Side-chain swaps in an antibody Fv designed against thioredoxin

The target was thioredoxin from Actinomyces: MPHCKALRGDDFEVAVAASELPVVVDFWAAWCGPCRQIAPAVEELAQEMQAQARFYKVDVDANPDIARMHGIKTIPTFLVFRGNQVVHRFGGARPKAAMRQEILRTLR

The starting Fv, numbered sequentially along each chain, was: VH: QVQLQQSAAELARPGASVKMSCKASGYTFTDYGMHWIKQRPGQGLEWIGYIQPEFDFTEYNQKFRDKTTLTADKSSSTAYMQLSSLTSEDSAVYYCARLDFLRRSFDYWGQGTLVTVSA VL: QAVVTQESALTTSPGETVTLTCRSSTGAVITGKSANWVQEKPDHLFTGLIGGTSNRVPGVPARFSGSLIGDKAALTITGAQTEDEAIYFCALGGMGGLVFGGGTKLTVL

Modelled complex:
Amino acid sequence: MPHCKALRGDDFEVAVAASELPVVVDFWAAWCGPCRQIAPAVEELAQEMQAQARFYKVDVDANPDIARMHGIKTIPTFLVFRGNQVVHRFGGARPKAAMRQEILRTLR
Amino acid sequence: QVQLQQSAAELARPGASVKMSCKASGYTFTDYGMHWIKQRPGQGLEWIGYIQPEFDFTEYNQKFRDKTTLTADKSSSTAYMQLSSLTSEDSAVYYCARLDFLRRSFDYWGQGTLVTVSA
Amino acid sequence: QAVVTQESALTTSPGETVTLTCRSSTGAVITGKSANWVQEKPDHLFTGLIGGTSNRVPGVPARFSGSLIGDKAALTITGAQTEDEAIYFCALGGMGGLVFGGGTKLTVL
């Protein structure tokens, strides 16, 4: 069972709003080379940080309405939620350590 | 209306550098990635790379990674491409083109900047 | 690196249906990659037509459609017009890696 779980449009709002931890959402698509390049690192972060944040991924081809609602204009893009509020966004294919730092800045 | 206005033609010597611009208007500059494409006479099109201004993120075709530098200035809605260590193989017309991320289409193109490298 | 192949030239007549094709040397058009179609008219006038294999750019006439046919991407012009005489480029791939074909010169007589 992967630690970075796929979300579908039906489940997105409930999963994000119900989380007791901050939620990191990875917006991606199969045609996105950079997205596939970082996918293993995102899974590692999801496992390593599971006490601090919940990790999900959203395929923008399967969920264009979610991508539009949250203003996703490029991928990979990461949104960090606390409850129903986006508290941070960052993007691009970055080294694992850089992605960790972006997420850690939001954990207070 | 969306427009991409590119800078004037460049004449340069081998070994020099040139920096060209692509000024965007009629849309929110940070909402779209800006791609650069090279066209040599009779040789079709080559994708160079892109910049996403929101995150200042770039990706390059490996062929051009050591040749090109892509930057953007959000305050002026302008993307830049610098070509370094010019050779005759760099003589071409260079285009900027906007990518609509969700449609995955190059919907608007600049008029091109001609670069001529001569000894 | 993959090579993207298009017909070098095609001739059609006003009112006819013509289909341009675009093939990757890897045969991978259907494996999550998408096709982009762009029109070049005289004086380096480029206009986007299709992205994501089938998504028409707003404002592009409905006679232009994109699809997959077997292992190829296809641009179909249903009811070609004289103004459609142009060079048509396809690009295959996604963000971080696009390869253009050599272009198809379409003549409308």

All structures and outcomes here were computed, and none was measured in an assay.

The first design, heavy-chain E59P with light-chain G94L, was predicted to be strongly affinity-lowering. E59, in CDR-H2, had rested against target P34, while G94, in CDR-L3, had grazed target W31. Both swaps restrict backbone freedom, but the variant could not be placed reliably on the target, so the cause remained unclear.

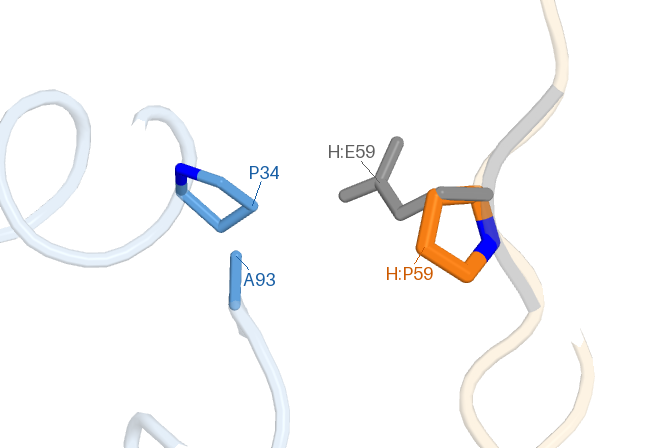
Heavy-chain E59P, laid onto the earlier pose near target P34 and A93, with the old side chain gray, the new one orange and target residues blue. These views use one predicted model apiece and draw its polar contacts as dashes; the text counts only contacts that most of the models share.

Light-chain G32I/G96I weakened predicted binding. G32, in CDR-L1, had brushed target A30 and W31, and G96, in CDR-L3, had brushed target P34. Two branched side chains may have crowded this edge of the site, though no dependable structure emerged to show it.

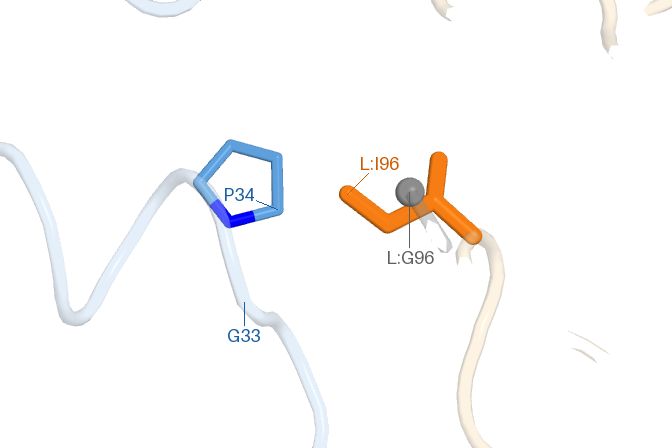
Light-chain G96I beside target G33 and P34.

Heavy-chain D31S/F55W seemed to hurt predicted binding badly. D31, in CDR-H1, had lain against target K73, and F55, in CDR-H2, against target T74, F90 and G91. The swaps removed a negative charge beside a lysine and enlarged a packed ring. Either could have mattered, as the new binding geometry was uncertain.

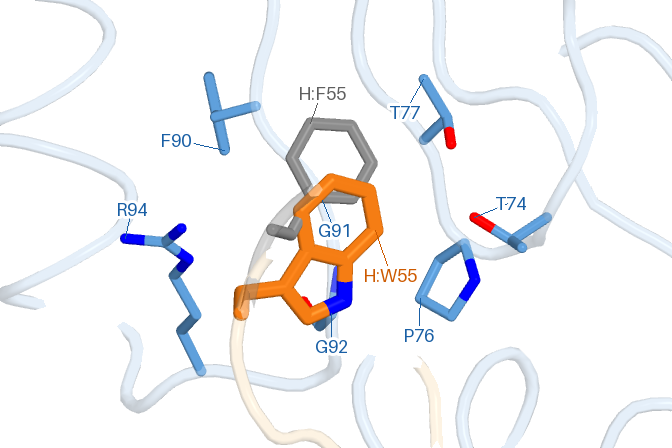
Heavy-chain F55W with target T74, F90, G91 and their neighbors.

The binder bearing heavy-chain F57S/F101T was predicted to hold the target far better than the starting design. In CDR-H3, F101 had spread across target W31, V60 and I72 through I75. The smaller T101 packed against I75 and hydrogen-bonded to the backbone of K73. In CDR-H2, F57 had covered target G92 and A93, whereas S57 only skimmed G92.

Elsewhere, heavy-chain Y50 met target P34, heavy-chain L99 met target W31, and heavy-chain Q52 formed a hydrogen bond to the backbone of target I75. Shedding two rings may have let the loops settle closer to the target's exposed backbone. Both swaps were carried forward.

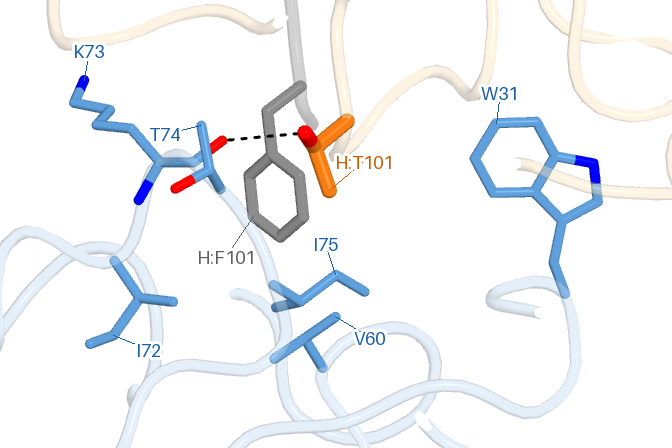
Heavy-chain F101T among target W31, V60 and I72 through I75.

Introducing heavy-chain F55Y/L102F sharply lowered predicted affinity. In the best design so far, F55 lay on target strand residues T77, F90 and G91, and L102, in CDR-H3, on target V60. An added hydroxyl and a bulkier side chain could each have disturbed these contacts, but the modelled complex was too uncertain to say.

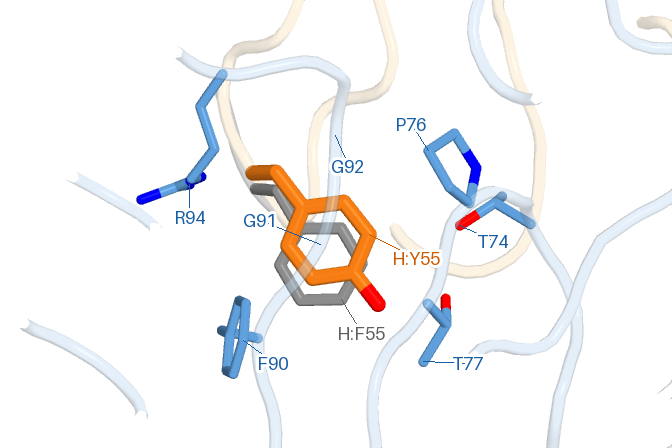
Heavy-chain F55Y, laid onto the earlier pose near target T77, F90 and G91.

With heavy-chain F55Y/E59Y, predicted binding went down steeply. The swaps altered the ring on the target strand and the glutamate against target P34, and again no reliable pose resulted. Two losses sharing F55Y cast suspicion on its hydroxyl, which is costly to bury without a partner, although neither design isolated it.

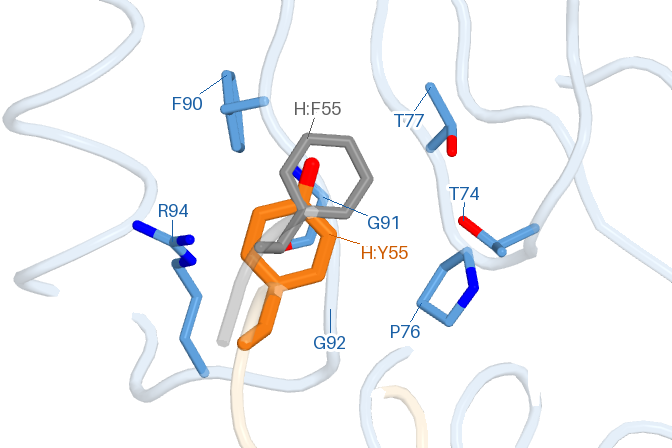
Heavy-chain F55Y with target T77, F90, G91 and nearby residues.

The light-chain G32E/L98A variant was scored as affinity-enhancing in the prediction. E32 touched target W31 only lightly, as the glycine had, and position 98 in CDR-L3 made no lasting target contact before or after. The contacts therefore did not explain the gain. Both swaps were kept in the best design so far.

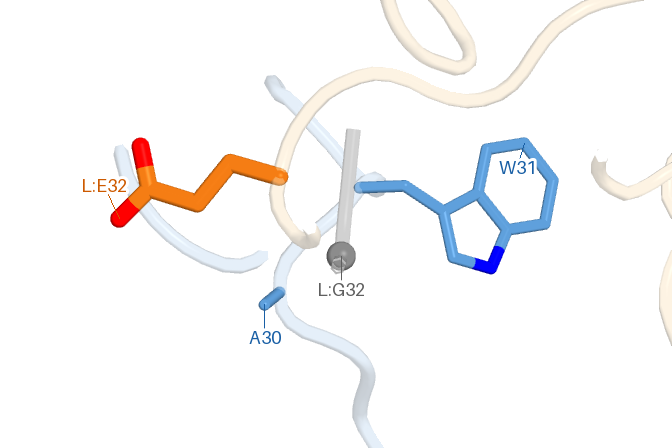
Light-chain G32E beside target A30 and W31.

Heavy-chain S57G/L99R greatly weakened modelled binding. S57 had skimmed target G92, and L99, in CDR-H3, had packed on target W31. Glycine may have loosened CDR-H2, or arginine may have brought a charge into a nonpolar contact. No trustworthy structure was available to distinguish these possibilities.

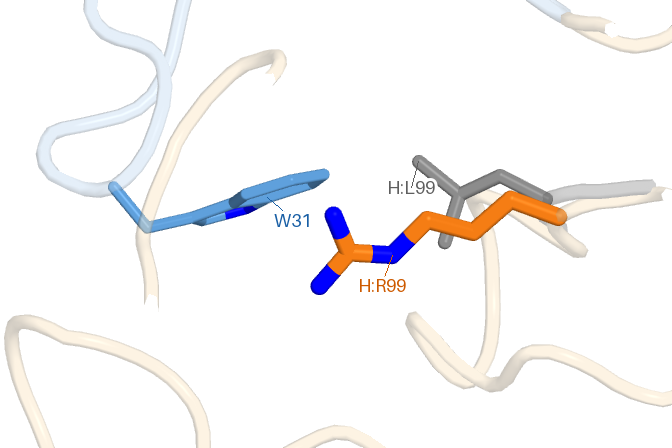
Heavy-chain L99R, laid onto the earlier pose beside target W31.

Heavy-chain T101I with light-chain G94Y appeared to hurt predicted binding. I101 still packed on target W31, T74 and I75, but it lacked threonine's hydroxyl, and the hydrogen bond to the target K73 backbone disappeared. Y94 packed on W31, while heavy-chain L99 lost that contact and light-chain M95 lost a backbone-to-backbone hydrogen bond with it. New heavy-chain contacts, from Q52 to target T74 and from L102 to target R68, evidently did not compensate.

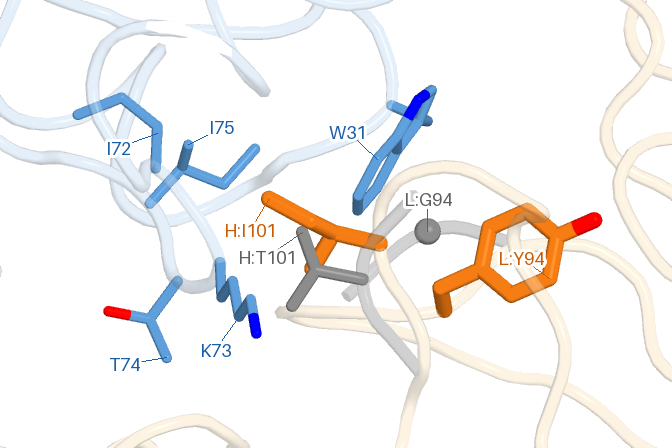
Heavy-chain T101I and light-chain G94Y with target W31 and I72 through I75.

The binder carrying heavy-chain T101Y/L102M was expected to bind less well than the best design so far. Y101 lay on target W31, K73 and T74 but gave up the backbone hydrogen bond and the contact with I75. M102 left target V60 and only brushed P64 and I72, and light-chain M95 again lost its bond to target W31. Together with the phenylalanine and isoleucine designs, this suggested that a small polar residue suited position 101.

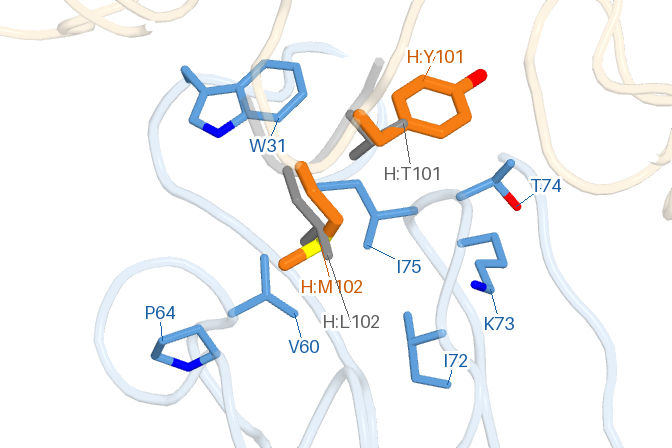
Heavy-chain T101Y/L102M with target W31, V60, P64 and I72 through I75.

Introducing heavy-chain E54L with light-chain E32S reduced computed affinity. E54, in CDR-H2, had formed a salt bridge with target R89, whereas the uncharged leucine merely grazed target T74. S32 made no steady target contact. Heavy-chain F55 gained packing on T74, but heavy-chain Q52 lost its bond to the target I75 backbone. The missing charge pair was a plausible cause, though not an isolated one.

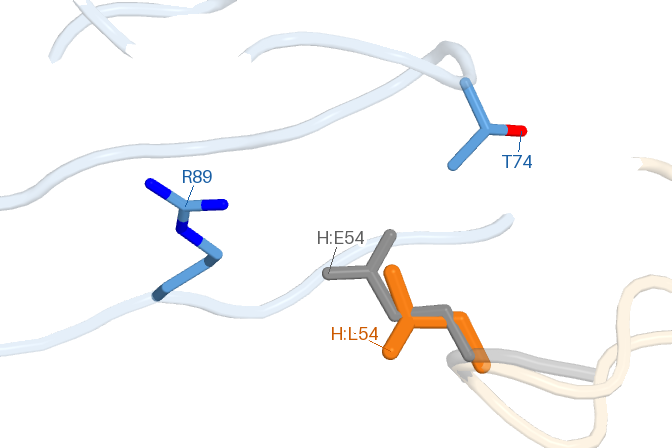
Heavy-chain E54L near target T74 and R89.

Under heavy-chain F55W/R104Y, predicted binding fell a long way. W55 stayed on target F90 and G91 and hydrogen-bonded to T74, but no longer reached T77. In CDR-H3, Y104 preserved the arginine's packing on target W31 but could not replace its salt bridge with target D61. Heavy-chain L99 also came away from W31. One new hydrogen bond apparently did not repay these losses.

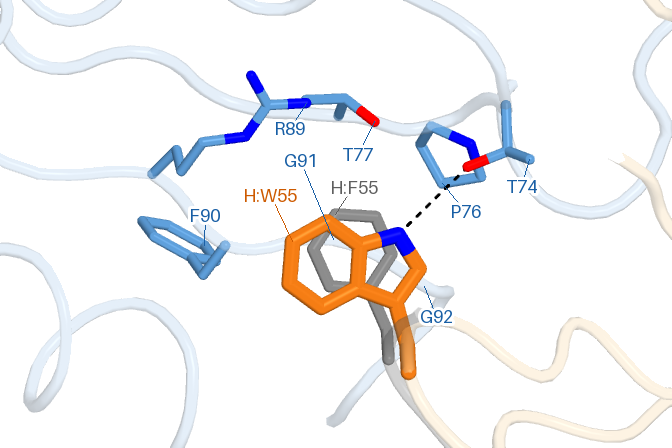
Heavy-chain F55W with target T74, T77, F90, G91 and their neighbors.

Heavy-chain S57A with light-chain E32G was rated affinity-lowering in the prediction. A57 skimmed target G92 as serine had, the restored G32 brushed target A30 and W31, and heavy-chain Q52 gained a hydrogen bond to target T74. These contacts offered no clear reason for the drop, although every design that replaced S57 or E32 ranked lower.

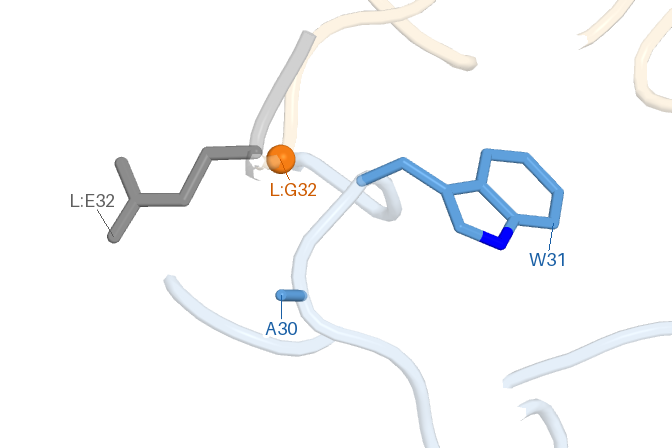
Light-chain E32G beside target A30 and W31.

Heavy-chain F55L with light-chain G94N markedly weakened predicted binding. Leucine removed the flat ring from target T77, F90 and G91, and asparagine put a polar group where glycine had grazed target W31. The pose was unreliable, but designs with larger, more polar and smaller replacements for F55 had all fared badly, hinting at a close fit for phenylalanine.

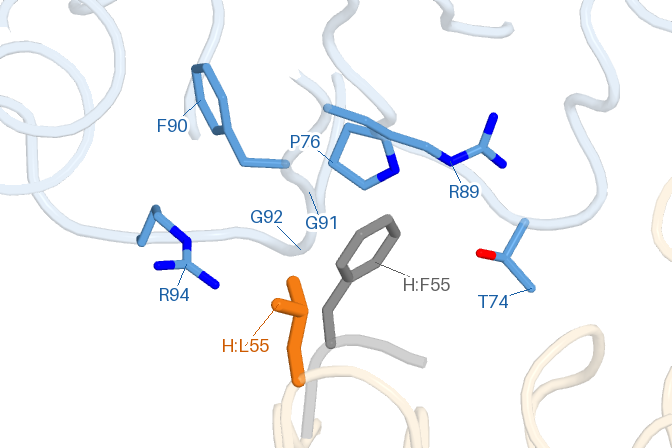
Heavy-chain F55L, laid onto the earlier pose near target F90, G91 and surrounding residues.

Heavy-chain Y50I/L102Q looked harmful to modelled binding. Y50, in CDR-H2, had lightly touched target P34, and L102 had packed on target V60; neither replacement kept a steady contact. Heavy-chain S57 settled onto target G92, but light-chain M95 lost its backbone bond with target W31. Polar glutamine was probably a poor partner for valine, and the phenylalanine and methionine designs suggested that shape mattered here too.

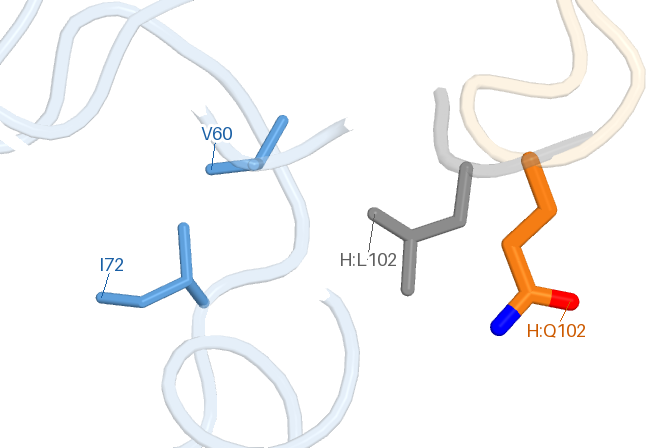
Heavy-chain L102Q near target V60 and I72.

The binder bearing heavy-chain G33I with light-chain G94I was predicted to bind more tightly than the best design so far. Both glycines had made only glancing contacts. Now I33, in CDR-H1, packed on target T74, and I94 packed on target W31. Heavy-chain Q52 traded its bond to the target I75 backbone for bonds to T74 and the P76 backbone, and heavy-chain S57 bonded to the target A93 backbone. Heavy-chain L99 left W31, and heavy-chain T101 left I75.

The isoleucines probably filled spare room. Designs with leucine, tyrosine or asparagine at light-chain 94 had all lost ground, each alongside another swap, so bulk there was not sufficient by itself. Both isoleucines were kept.

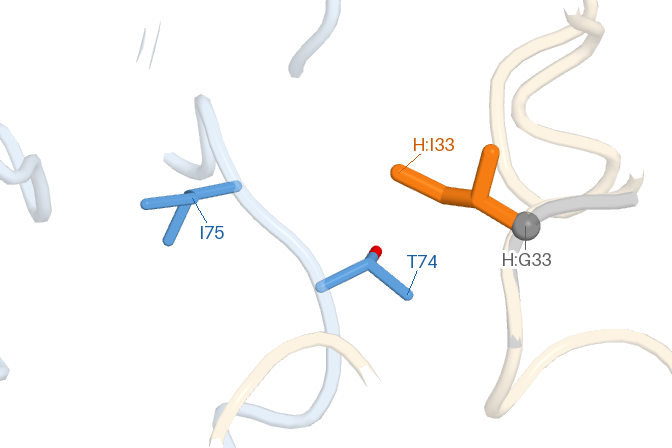
Heavy-chain G33I beside target T74 and I75.

This last design was the best overall, with a confidently modelled interface and predicted binding far better than at the start. It combined heavy-chain G33I/F57S/F101T with light-chain G32E/G94I/L98A.

Its sequence was: VH: QVQLQQSAAELARPGASVKMSCKASGYTFTDYIMHWIKQRPGQGLEWIGYIQPEFDSTEYNQKFRDKTTLTADKSSSTAYMQLSSLTSEDSAVYYCARLDTLRRSFDYWGQGTLVTVSA VL: QAVVTQESALTTSPGETVTLTCRSSTGAVITEKSANWVQEKPDHLFTGLIGGTSNRVPGVPARFSGSLIGDKAALTITGAQTEDEAIYFCALGIMGGAVFGGGTKLTVL

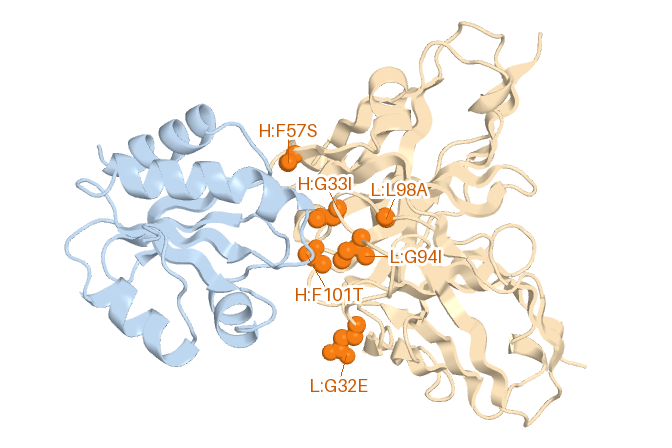
The final complex, with the target pale blue, the binder pale orange and side chains that differ from the start shown as orange spheres.

The predictions favored nonpolar packing around target W31, supplied by light-chain I94 and M95, heavy-chain T101 and the long side chain of heavy-chain R104. They also favored heavy-chain L102 on target V60, heavy-chain I33 on target T74, and phenylalanine at heavy-chain 55 against the target strands. Acidic heavy-chain D31 and E54 paired with target K73 and R89, while polar heavy-chain Q52 and S57 bonded to the target's loop backbone. Light-chain E32 was favored without an evident contact to explain it.

The predictions disfavored replacing heavy-chain F55 or L102, placing large side chains at heavy-chain 101, and removing the charges at heavy-chain 54 or 104, although the salt bridge from R104 to target D61 was not seen in the final model. Because all swaps came in pairs, these preferences remained inferences. Overall, the favored binder offered compact hydrophobic groups to the target's side chains, small polar groups to its exposed backbone, and acids to its basic residues.